Researcher: The target is a DUF1292 domain-containing protein from Lactobacillaceae, possibly just one domain of it. Its site combines helix, strand and loop, and the binder is an antibody Fv.

Target sequence: MTEEHVLFNPGDAIANAHDYNAVYQSAQIYKHKHPHALFIVSETDGKPYVLFDQADQTEETKDSKKYRVIKKM

Starting design: VH: EVQLVQSGAEVKKPGESLKISCKGSGYNFDFFAIAWVRQMPGKGLEWMGMIDLETSEIRYSPSFQGQVTISADKSITTAYLQWSSLKASDTAMYYCARYKSPFNPNLAYWGQGTLVTVSS VL: DIVMTQTPLSSPVTLGQPASISCRSSQSLVNPFGFTLLSWLQQRPGQPPRLLIYKASIRASGVPDRFSGSGAGTDFTLKISRVEAEDVGVYYCMQDLEFPHTFGGGTKVEIK

Predicted structure:
């Protein structure tokens, strides 16, 4: 149930931080501007959390990276 | 695959009306914004305005405010650019382009262009 | 409106040699999150524009790695490390920070 994965290009990140709460606060600010989902994701342990827009979700390409979904907003 | 297909070339006389179209496919039309870009013969690119299909916001460059109308019909995934009374100076190539996403607002996808020729 | 100024107007280049195109904005293109909202477009003869670079330095999907973008604040550069025949065309910078979005005047790259 918590092992959902999504594909994004790292260059499309809206925000990133090692502190989850900083990323979550960024996501709340952006969510007020647009109705569709935001993804807080992680790549691996020790890497920062990343905020993406669902609209930037992509297929597997040489430029895409697979992320573990932490929270959908 | 994301595609923007524009209506065909137009030959018009001054004072005539015109509505050109840009049909989007391969994506959810209602989640993205579409810009219109003018290129006069031998000249550079000019941003005319945009319609955000998600928010229903329409914006015009000051140079085009009141000169054209931007609209869309979501039921047929089509954006429009229209003139009520064409001028010879409206002779140009007109492109539609889709923004990548709200927080990555680059013009990632382009239509093939619609050539509009306005002459007596 | 943010004014975008490109130089040179024309850049004749020998095949296989580098090309460099400059773009200057009338104000900073950095957004509140530290991203620089500058794009580079390529328009080959008779074709619509094509996105090459966004956020000043990120190549769009399918763009060869001989294209690179750099710059900070108000001064930006597009480089082609080894010009190929298919690179002939006009290159535009564009700011996507605030409406109205604005383009540079274009730089024509041609083979000499």
């Amino acid at each position: 149930m918590t092992e959902e994965h999504v594909l994004f290009n790292p260059g499309d990140a809206i925000a990133n931080a090692h502190d989850y709460n900083a990323v979550y606060q960024s996501a709340q600010i952006y969510k007020h501007k647009h109705p569709h989902a935001l993804f807080i994701v992680s790549e691996t342990d020790g890497k920062p959390y990343v905020l993406f827009d669902q609209a930037d979700q992509t297929e597997e390409t040489k430029d895409s990276k697979k992320y573990r979904v932490i929270k959908k907003m | 695959e994301v595609q923007l297909v524009q209506s065909g070339a137009e030959v018009k006389k001054p004072g005539e009306s015109l509505k050109i179209s840009c049909k989007g496919s391969g994506y959810n039309f209602d989640f993205f914004a579409i810009a219109w870009v003018r290129q006069m013969p031998g000249k550079g690119l000019e941003w005319m305005g945009m319609i955000d299909l998600e928010t229903s916001e329409i914006r015009y460059s000051p140079s085009f405010q009141g000169q054209v109308t931007i609209s869309a019909d979501k039921s047929i995934t089509t954006a429009y650019l229209q003139w009520s009374s064409l001028k010879a100076s409206d002779t140009a190539m007109y492109y539609c382009a889709r923004y990548k996403s709200p927080f990555n607002p680059n013009l990632a996808y382009w239509g093939q262009g619609t050539l509009v020729t306005v002459s007596s | 409106d943010i004014v975008m100024t490109q130089t040179p107007l024309s850049s004749p280049v020998t095949l296989g040699q580098p090309a460099s195109i400059s773009c200057r904005s009338s104000q900073s293109l950095v957004n509140p999150f530290g991203f620089t909202l500058l794009s580079w477009l390529q328009q080959r003869p008779g074709q619509p524009p094509r996105l090459l670079i966004y956020k000043a330095s990120i190549r769009a999907s399918g763009v060869p790695d001989r294209f690179s973008g750099s710059g900070a604040g108000t001064d930006f550069t597009l480089k082609i490390s080894r010009v190929e025949a298919e690179d002939v065309g006009v290159y535009y910078c564009m700011q996507d920070l605030e409406f109205p979005h604005t383009f540079g005047g274009g730089t024509k790259v041609e083979i000499k």

Modeller: The site includes the acidic D12, D53 and D56, along with I14, Y30, H34 and H36. Numbering runs sequentially along each chain and follows no antibody scheme. Every structure and binding effect we discuss is inferred by computation, not measured.

Researcher: What does heavy-chain K100Y do to the starting design?

Modeller: It underperforms in silico. The lysine, in CDR-H3, forms salt bridges with target D12 and D56, whereas the tyrosine variant has no reliable pose. A neutral ring probably cannot stand in for a positive charge between these carboxylates. The start remains the best design so far.

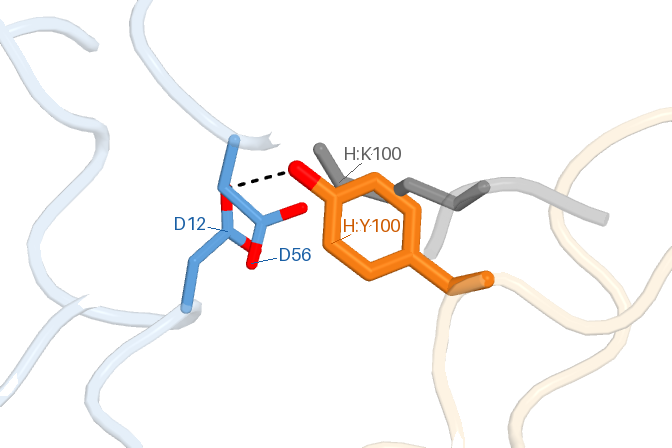
Heavy-chain K100Y with target D12 and D56, showing the old side chain in gray, the new in orange and target residues in blue. In every panel, a dashed line is a polar contact in that particular model; some don't hold up in repeat predictions, and the text doesn't count them.

Researcher: What about heavy-chain E54A/F103L?

Modeller: This step is computed to be favorable, and both replacements carry forward. Heavy-chain A54 still rests on target P35 but gives up the glutamate's packing and hydrogen bond with H36. Heavy-chain L103 keeps the phenylalanine's contacts with target I14 and Y30, adds H34 and D53, and hydrogen bonds to D53 through its backbone. Leucine may fit more easily, though neither replacement can be credited alone.

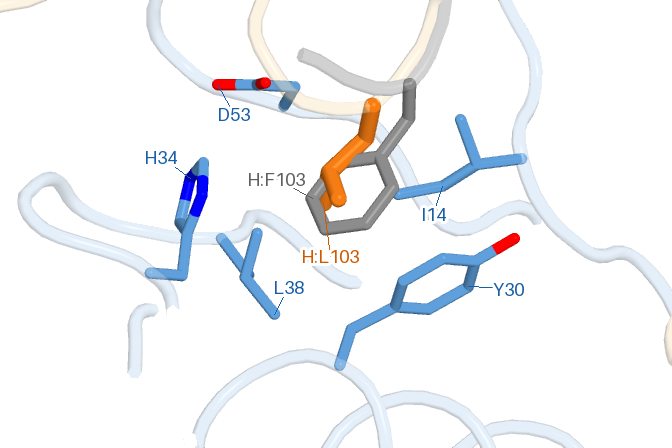
Heavy-chain F103L with target I14, Y30, H34 and D53.

Researcher: On that design, how does light-chain K55V fare?

Modeller: It underperforms badly in silico, so the lysine stays. Light-chain K55 hydrogen bonds to the backbone of target G11 and A13; with valine, the complex cannot be placed with confidence. A short nonpolar side chain cannot donate those bonds, which likely explains the loss.

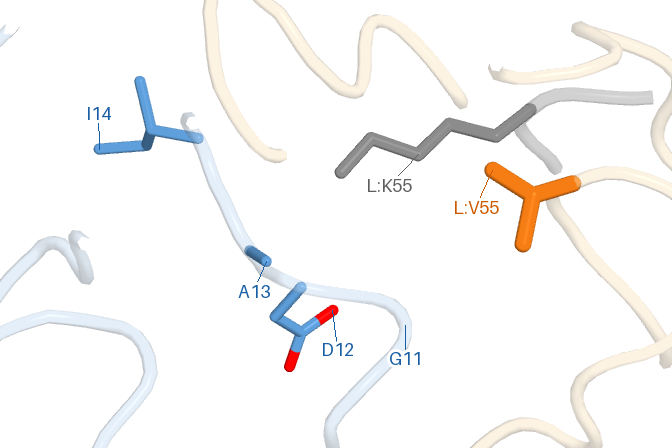
Light-chain K55V with target G11, D12, A13 and I14.

Researcher: And heavy-chain S101T/N106R?

Modeller: The pair outperforms in silico and becomes the best design so far. Heavy-chain N106 has no stable target contact, while arginine forms a salt bridge with target D12. Threonine keeps the serine's hydrogen bond to target D56 but loses its packing on A55, and heavy-chain L103 lets go of target D53. The added charge pairing plausibly outweighs the losses, although this step does not isolate it.

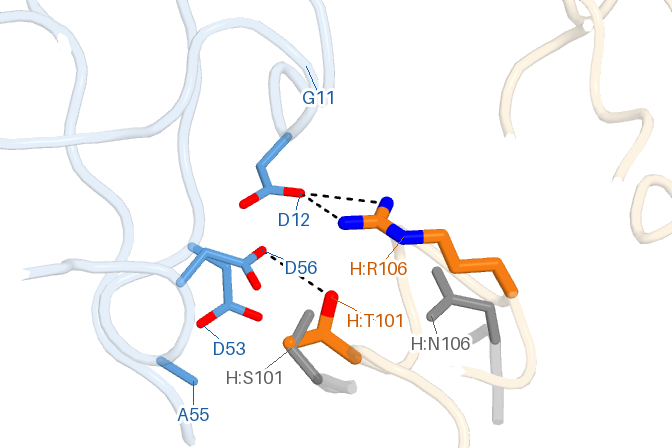
Heavy-chain S101T/N106R with target D12, D53, A55 and D56.

Researcher: What happens with heavy-chain N104K?

Modeller: It is computed to be strongly unfavorable and is dropped. Like asparagine, lysine packs against target D12 and bonds to its backbone, and the hydrogen bond to target D56 becomes a salt bridge. Those contacts do not explain the result. Elsewhere, heavy-chain A54 loses target P35 and light-chain F33 loses target Y30, so the longer side chain may shift the fit.

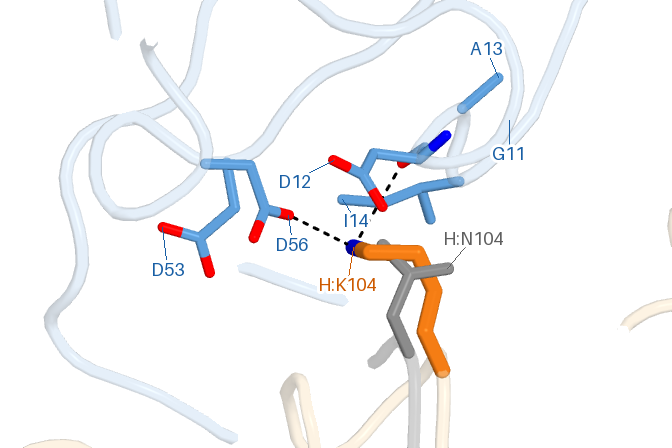
Heavy-chain N104K with target D12, I14, D53 and D56.

Researcher: How about heavy-chain K100W/R106H?

Modeller: In silico it underperforms by a wide margin, and neither replacement is kept. The lysine pairs with target D12 and D56, and the arginine with D12, but the variant yields no dependable structure. Tryptophan is neutral and histidine mostly so, which probably leaves this acidic patch short of positive partners.

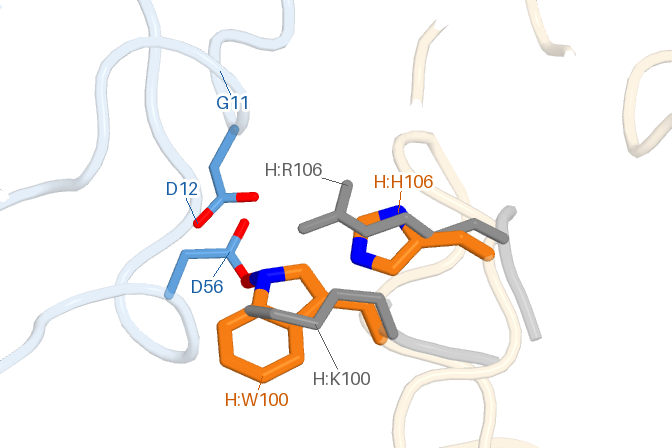
Heavy-chain K100W/R106H with target G11, D12 and D56.

Researcher: What comes of heavy-chain F31K/light-chain F33I?

Modeller: The combination is computed to be highly unfavorable, so both phenylalanines remain. Heavy-chain F31 lies against target P35 and H36, with a backbone hydrogen bond to H36, while lysine only grazes H36. Light-chain F33 covers target A15, S26 and Y30, whereas isoleucine meets I14 and Y30. Broad rings may suit these surfaces better, but the two effects cannot be separated.

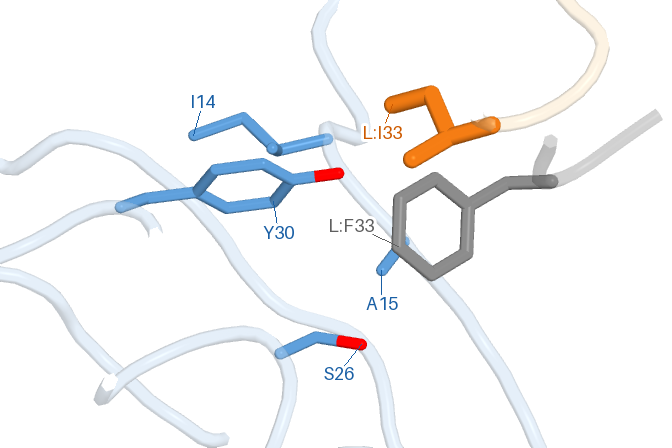
Light-chain F33I with target I14, A15, S26 and Y30.

Researcher: And heavy-chain T55W/light-chain F35E?

Modeller: This step heavily underperforms in silico and is discarded. Beforehand, heavy-chain T55 just brushes target K33, and light-chain F35 sits on target A13 and A15. Afterwards the pose is too uncertain to read. Glutamate may be poorly suited to those nonpolar alanines, tryptophan may be too bulky, or both.

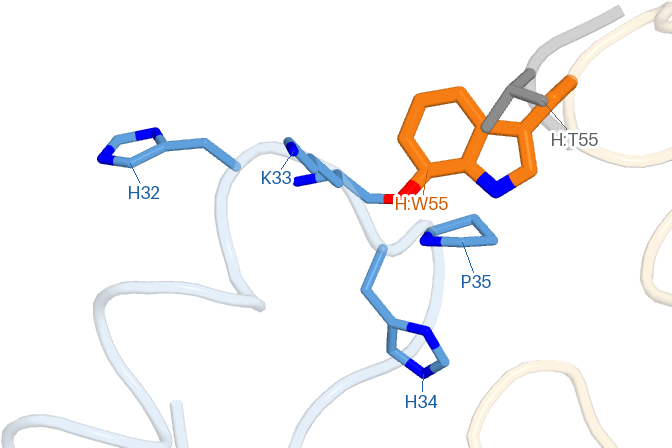
Heavy-chain T55W with target H32, K33, H34 and P35.

Researcher: What does heavy-chain F32L/R106Y give?

Modeller: It is computed to be very unfavorable, leaving the best design so far unchanged. Heavy-chain F32 contacts target H36 and A55, and heavy-chain R106 pairs with target D12. No trustworthy arrangement emerges for the variant. Tyrosine cannot preserve the salt bridge, although the leucine could also contribute.

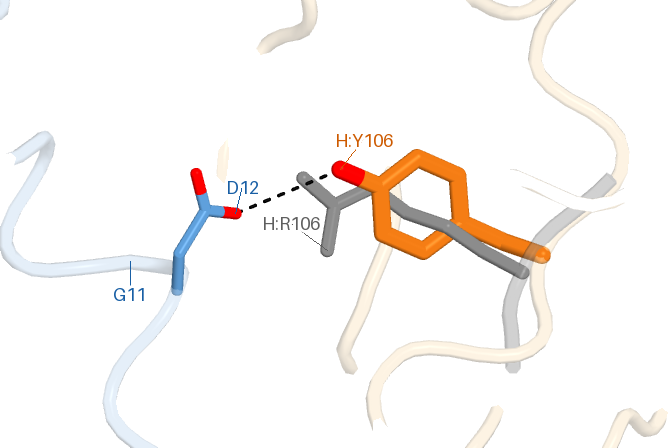
Heavy-chain R106Y with target G11 and D12.

Researcher: And heavy-chain F32S alone?

Modeller: That replacement is computed to be about neutral, and phenylalanine is retained. Serine makes no lasting contact where the ring meets target H36 and A55, so this packing appears dispensable. That points toward heavy-chain R106Y as the larger problem in the previous step, though serine and leucine need not behave alike.

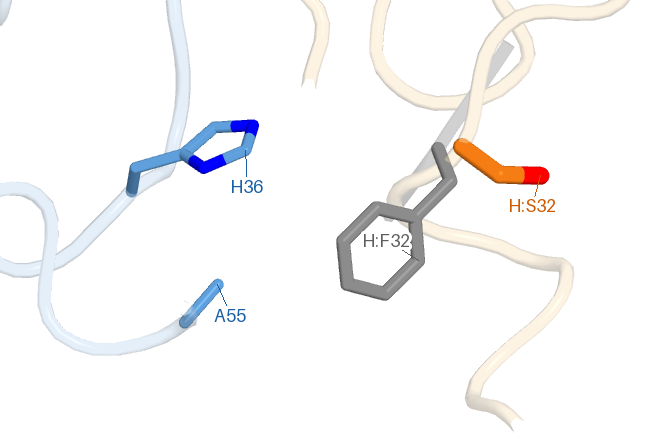
Heavy-chain F32S with target H36 and A55.

Researcher: How does light-chain F33Y/F35L do?

Modeller: It underperforms sharply in silico and is set aside. Light-chain F33 spans target A15, S26 and Y30, but tyrosine keeps only Y30. Light-chain F35 packs against target A13 and A15, while leucine merely skims A13 and I14. Even these conservative replacements, taken together, seem to loosen the fit of CDR-L1.

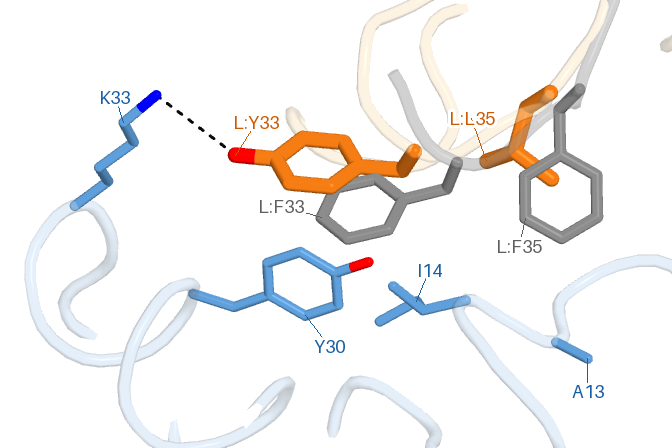
Light-chain F33Y/F35L with target A13, I14, Y30 and K33, the old binder overlaid on the new pose.

Researcher: What about heavy-chain T101S, which restores the starting residue?

Modeller: Serine outperforms threonine in silico and carries forward. Both hydrogen bond to target D56, so the contact changes lie elsewhere: heavy-chain L103 regains its packing on target D53 and light-chain S61 bonds to target D63, while heavy-chain A54 loses target P35. Removing the methyl group may let the loop settle. This also suggests that heavy-chain N106R drives the earlier paired gain.

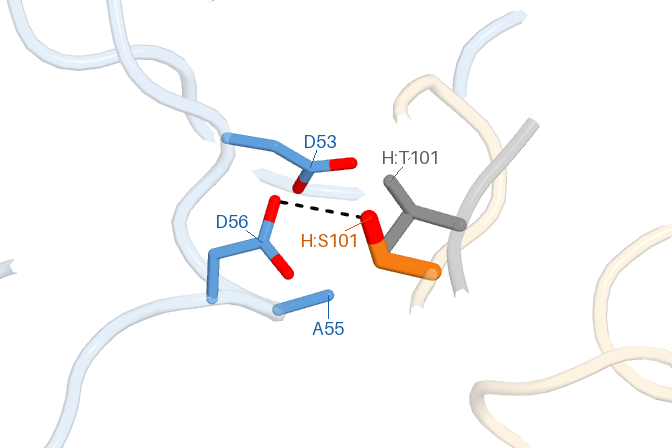
Heavy-chain T101S with target D53, A55 and D56.

Researcher: From there, what does heavy-chain A54K/L103R do?

Modeller: It is computed to be favorable, and both replacements join the best design so far. Where alanine hardly reaches target P35 and H36, lysine lies along H34, P35 and H36. Arginine keeps the leucine's packing on target I14, Y30, H34 and D53 and extends it to H36 and L38. It also forms a salt bridge with target D53 and hydrogen bonds to the backbone of Y30, H34 and H36. Its aliphatic stem and charged tip seem to match this partly nonpolar, partly polar pocket, though the lysine may share the credit.

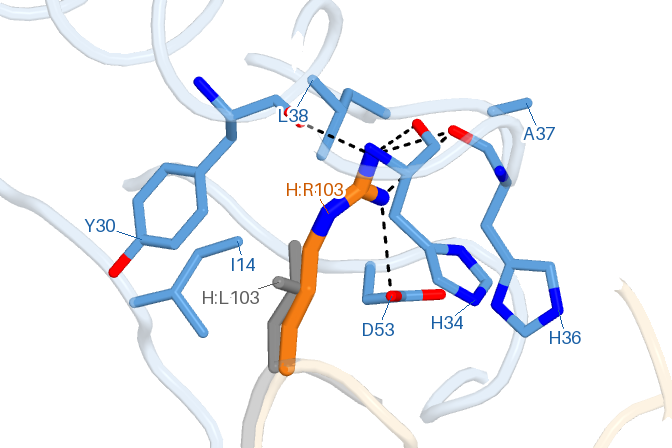
Heavy-chain L103R with target I14, Y30, H34, H36, L38 and D53.

Researcher: What is the effect of heavy-chain R103W/R106N?

Modeller: The pair is computed to be markedly unfavorable, so both arginines stay. They form salt bridges with target D53 and D12, respectively, and without them no convincing pose appears. Lost charge is a likely cause, and the rigid indole may also fit the pocket poorly.

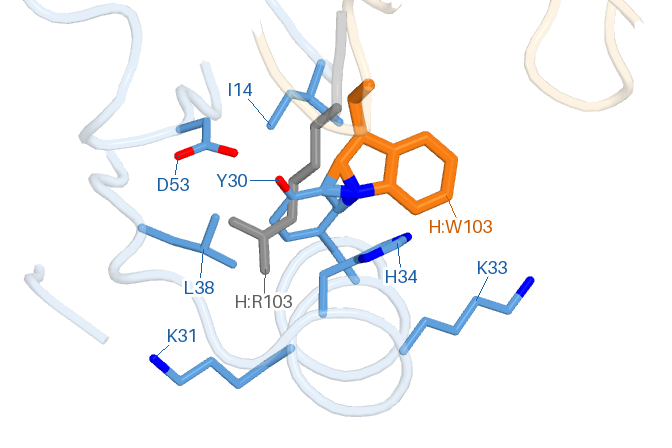
Heavy-chain R103W with target I14, Y30, H34, L38 and D53.

Researcher: And heavy-chain R103S by itself?

Modeller: Serine underperforms in silico and is not adopted. It still packs against target I14 and D53 and hydrogen bonds to Y30, H36 and D53, but lacks the arginine's salt bridge and wider packing. Heavy-chain F31 and F32 also lose target A55. This single replacement indicates that the arginine itself matters, probably through both reach and charge.

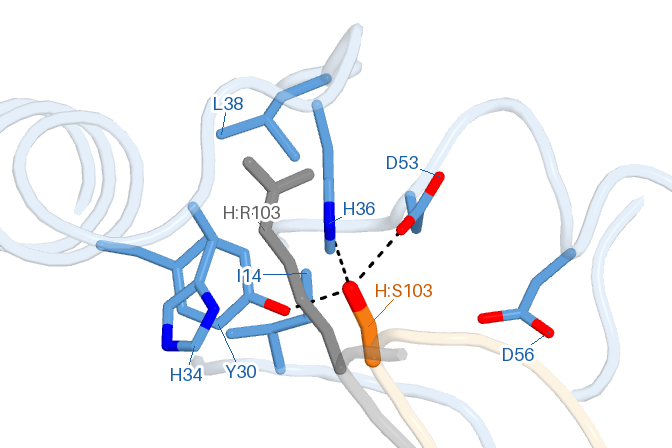
Heavy-chain R103S with target I14, Y30, H36 and D53.

Researcher: How does heavy-chain S101T/R103L compare?

Modeller: It greatly underperforms the best design so far in silico, and neither replacement is kept. Threonine preserves the serine's bond to target D56 and adds packing on A55 and D56. Leucine holds target I14, Y30 and H34 but loses the arginine's other contacts, including its hydrogen bonds and salt bridge. The added packing apparently cannot compensate, and threonine may itself add to the cost.

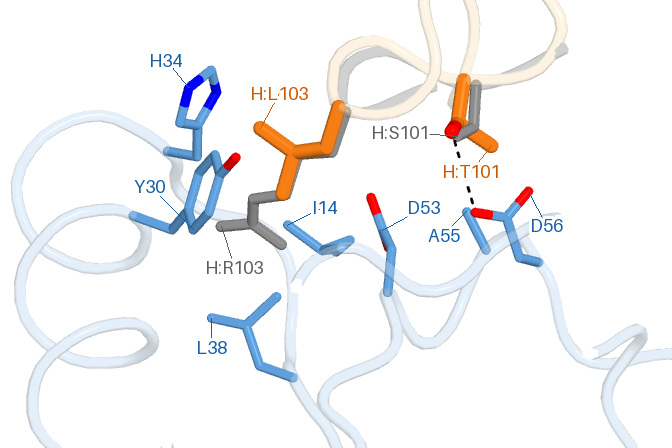
Heavy-chain S101T/R103L with target I14, Y30, H34, D53, A55 and D56.

Researcher: Which design is best overall?

Modeller: The one carrying heavy-chain E54K/F103R/N106R relative to the start, with the light chain unchanged. It far outperforms the start in silico, and its interface is predicted with confidence.

Final design: VH: EVQLVQSGAEVKKPGESLKISCKGSGYNFDFFAIAWVRQMPGKGLEWMGMIDLKTSEIRYSPSFQGQVTISADKSITTAYLQWSSLKASDTAMYYCARYKSPRNPRLAYWGQGTLVTVSS VL: DIVMTQTPLSSPVTLGQPASISCRSSQSLVNPFGFTLLSWLQQRPGQPPRLLIYKASIRASGVPDRFSGSGAGTDFTLKISRVEAEDVGVYYCMQDLEFPHTFGGGTKVEIK

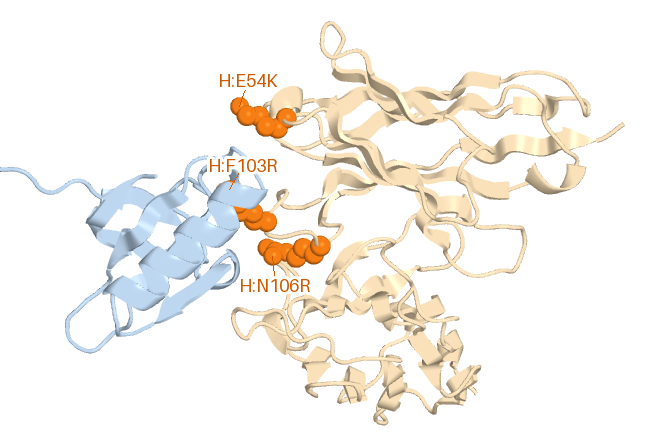
The whole final complex, with the target in pale blue, the binder in pale orange and side chains that differ from the start as orange spheres.

Researcher: So what does this target want from a binder?

Modeller: The predictions favor a positively charged CDR-H3 facing the target's aspartates: heavy-chain K100 between target D12 and D56, heavy-chain R106 at target D12, and heavy-chain R103 reaching target D53 and nearby backbone. Compact polar residues, heavy-chain S101 and N104, are preferred for hydrogen bonding to target D56.

Around that core, they favor light-chain K55 as a donor to target backbone, and phenylalanines at light-chain 33 and 35 and heavy-chain 31, though the evidence for those rings comes from paired replacements. The same caveat applies to the long side chain of heavy-chain K54. Heavy-chain 32 tolerates serine.

They disfavor trading the core lysines and arginines for neutral side chains, or branching at heavy-chain 101. Extra positive charge also has to fit: lysine at heavy-chain 104 is computed to be strongly unfavorable despite making a salt bridge.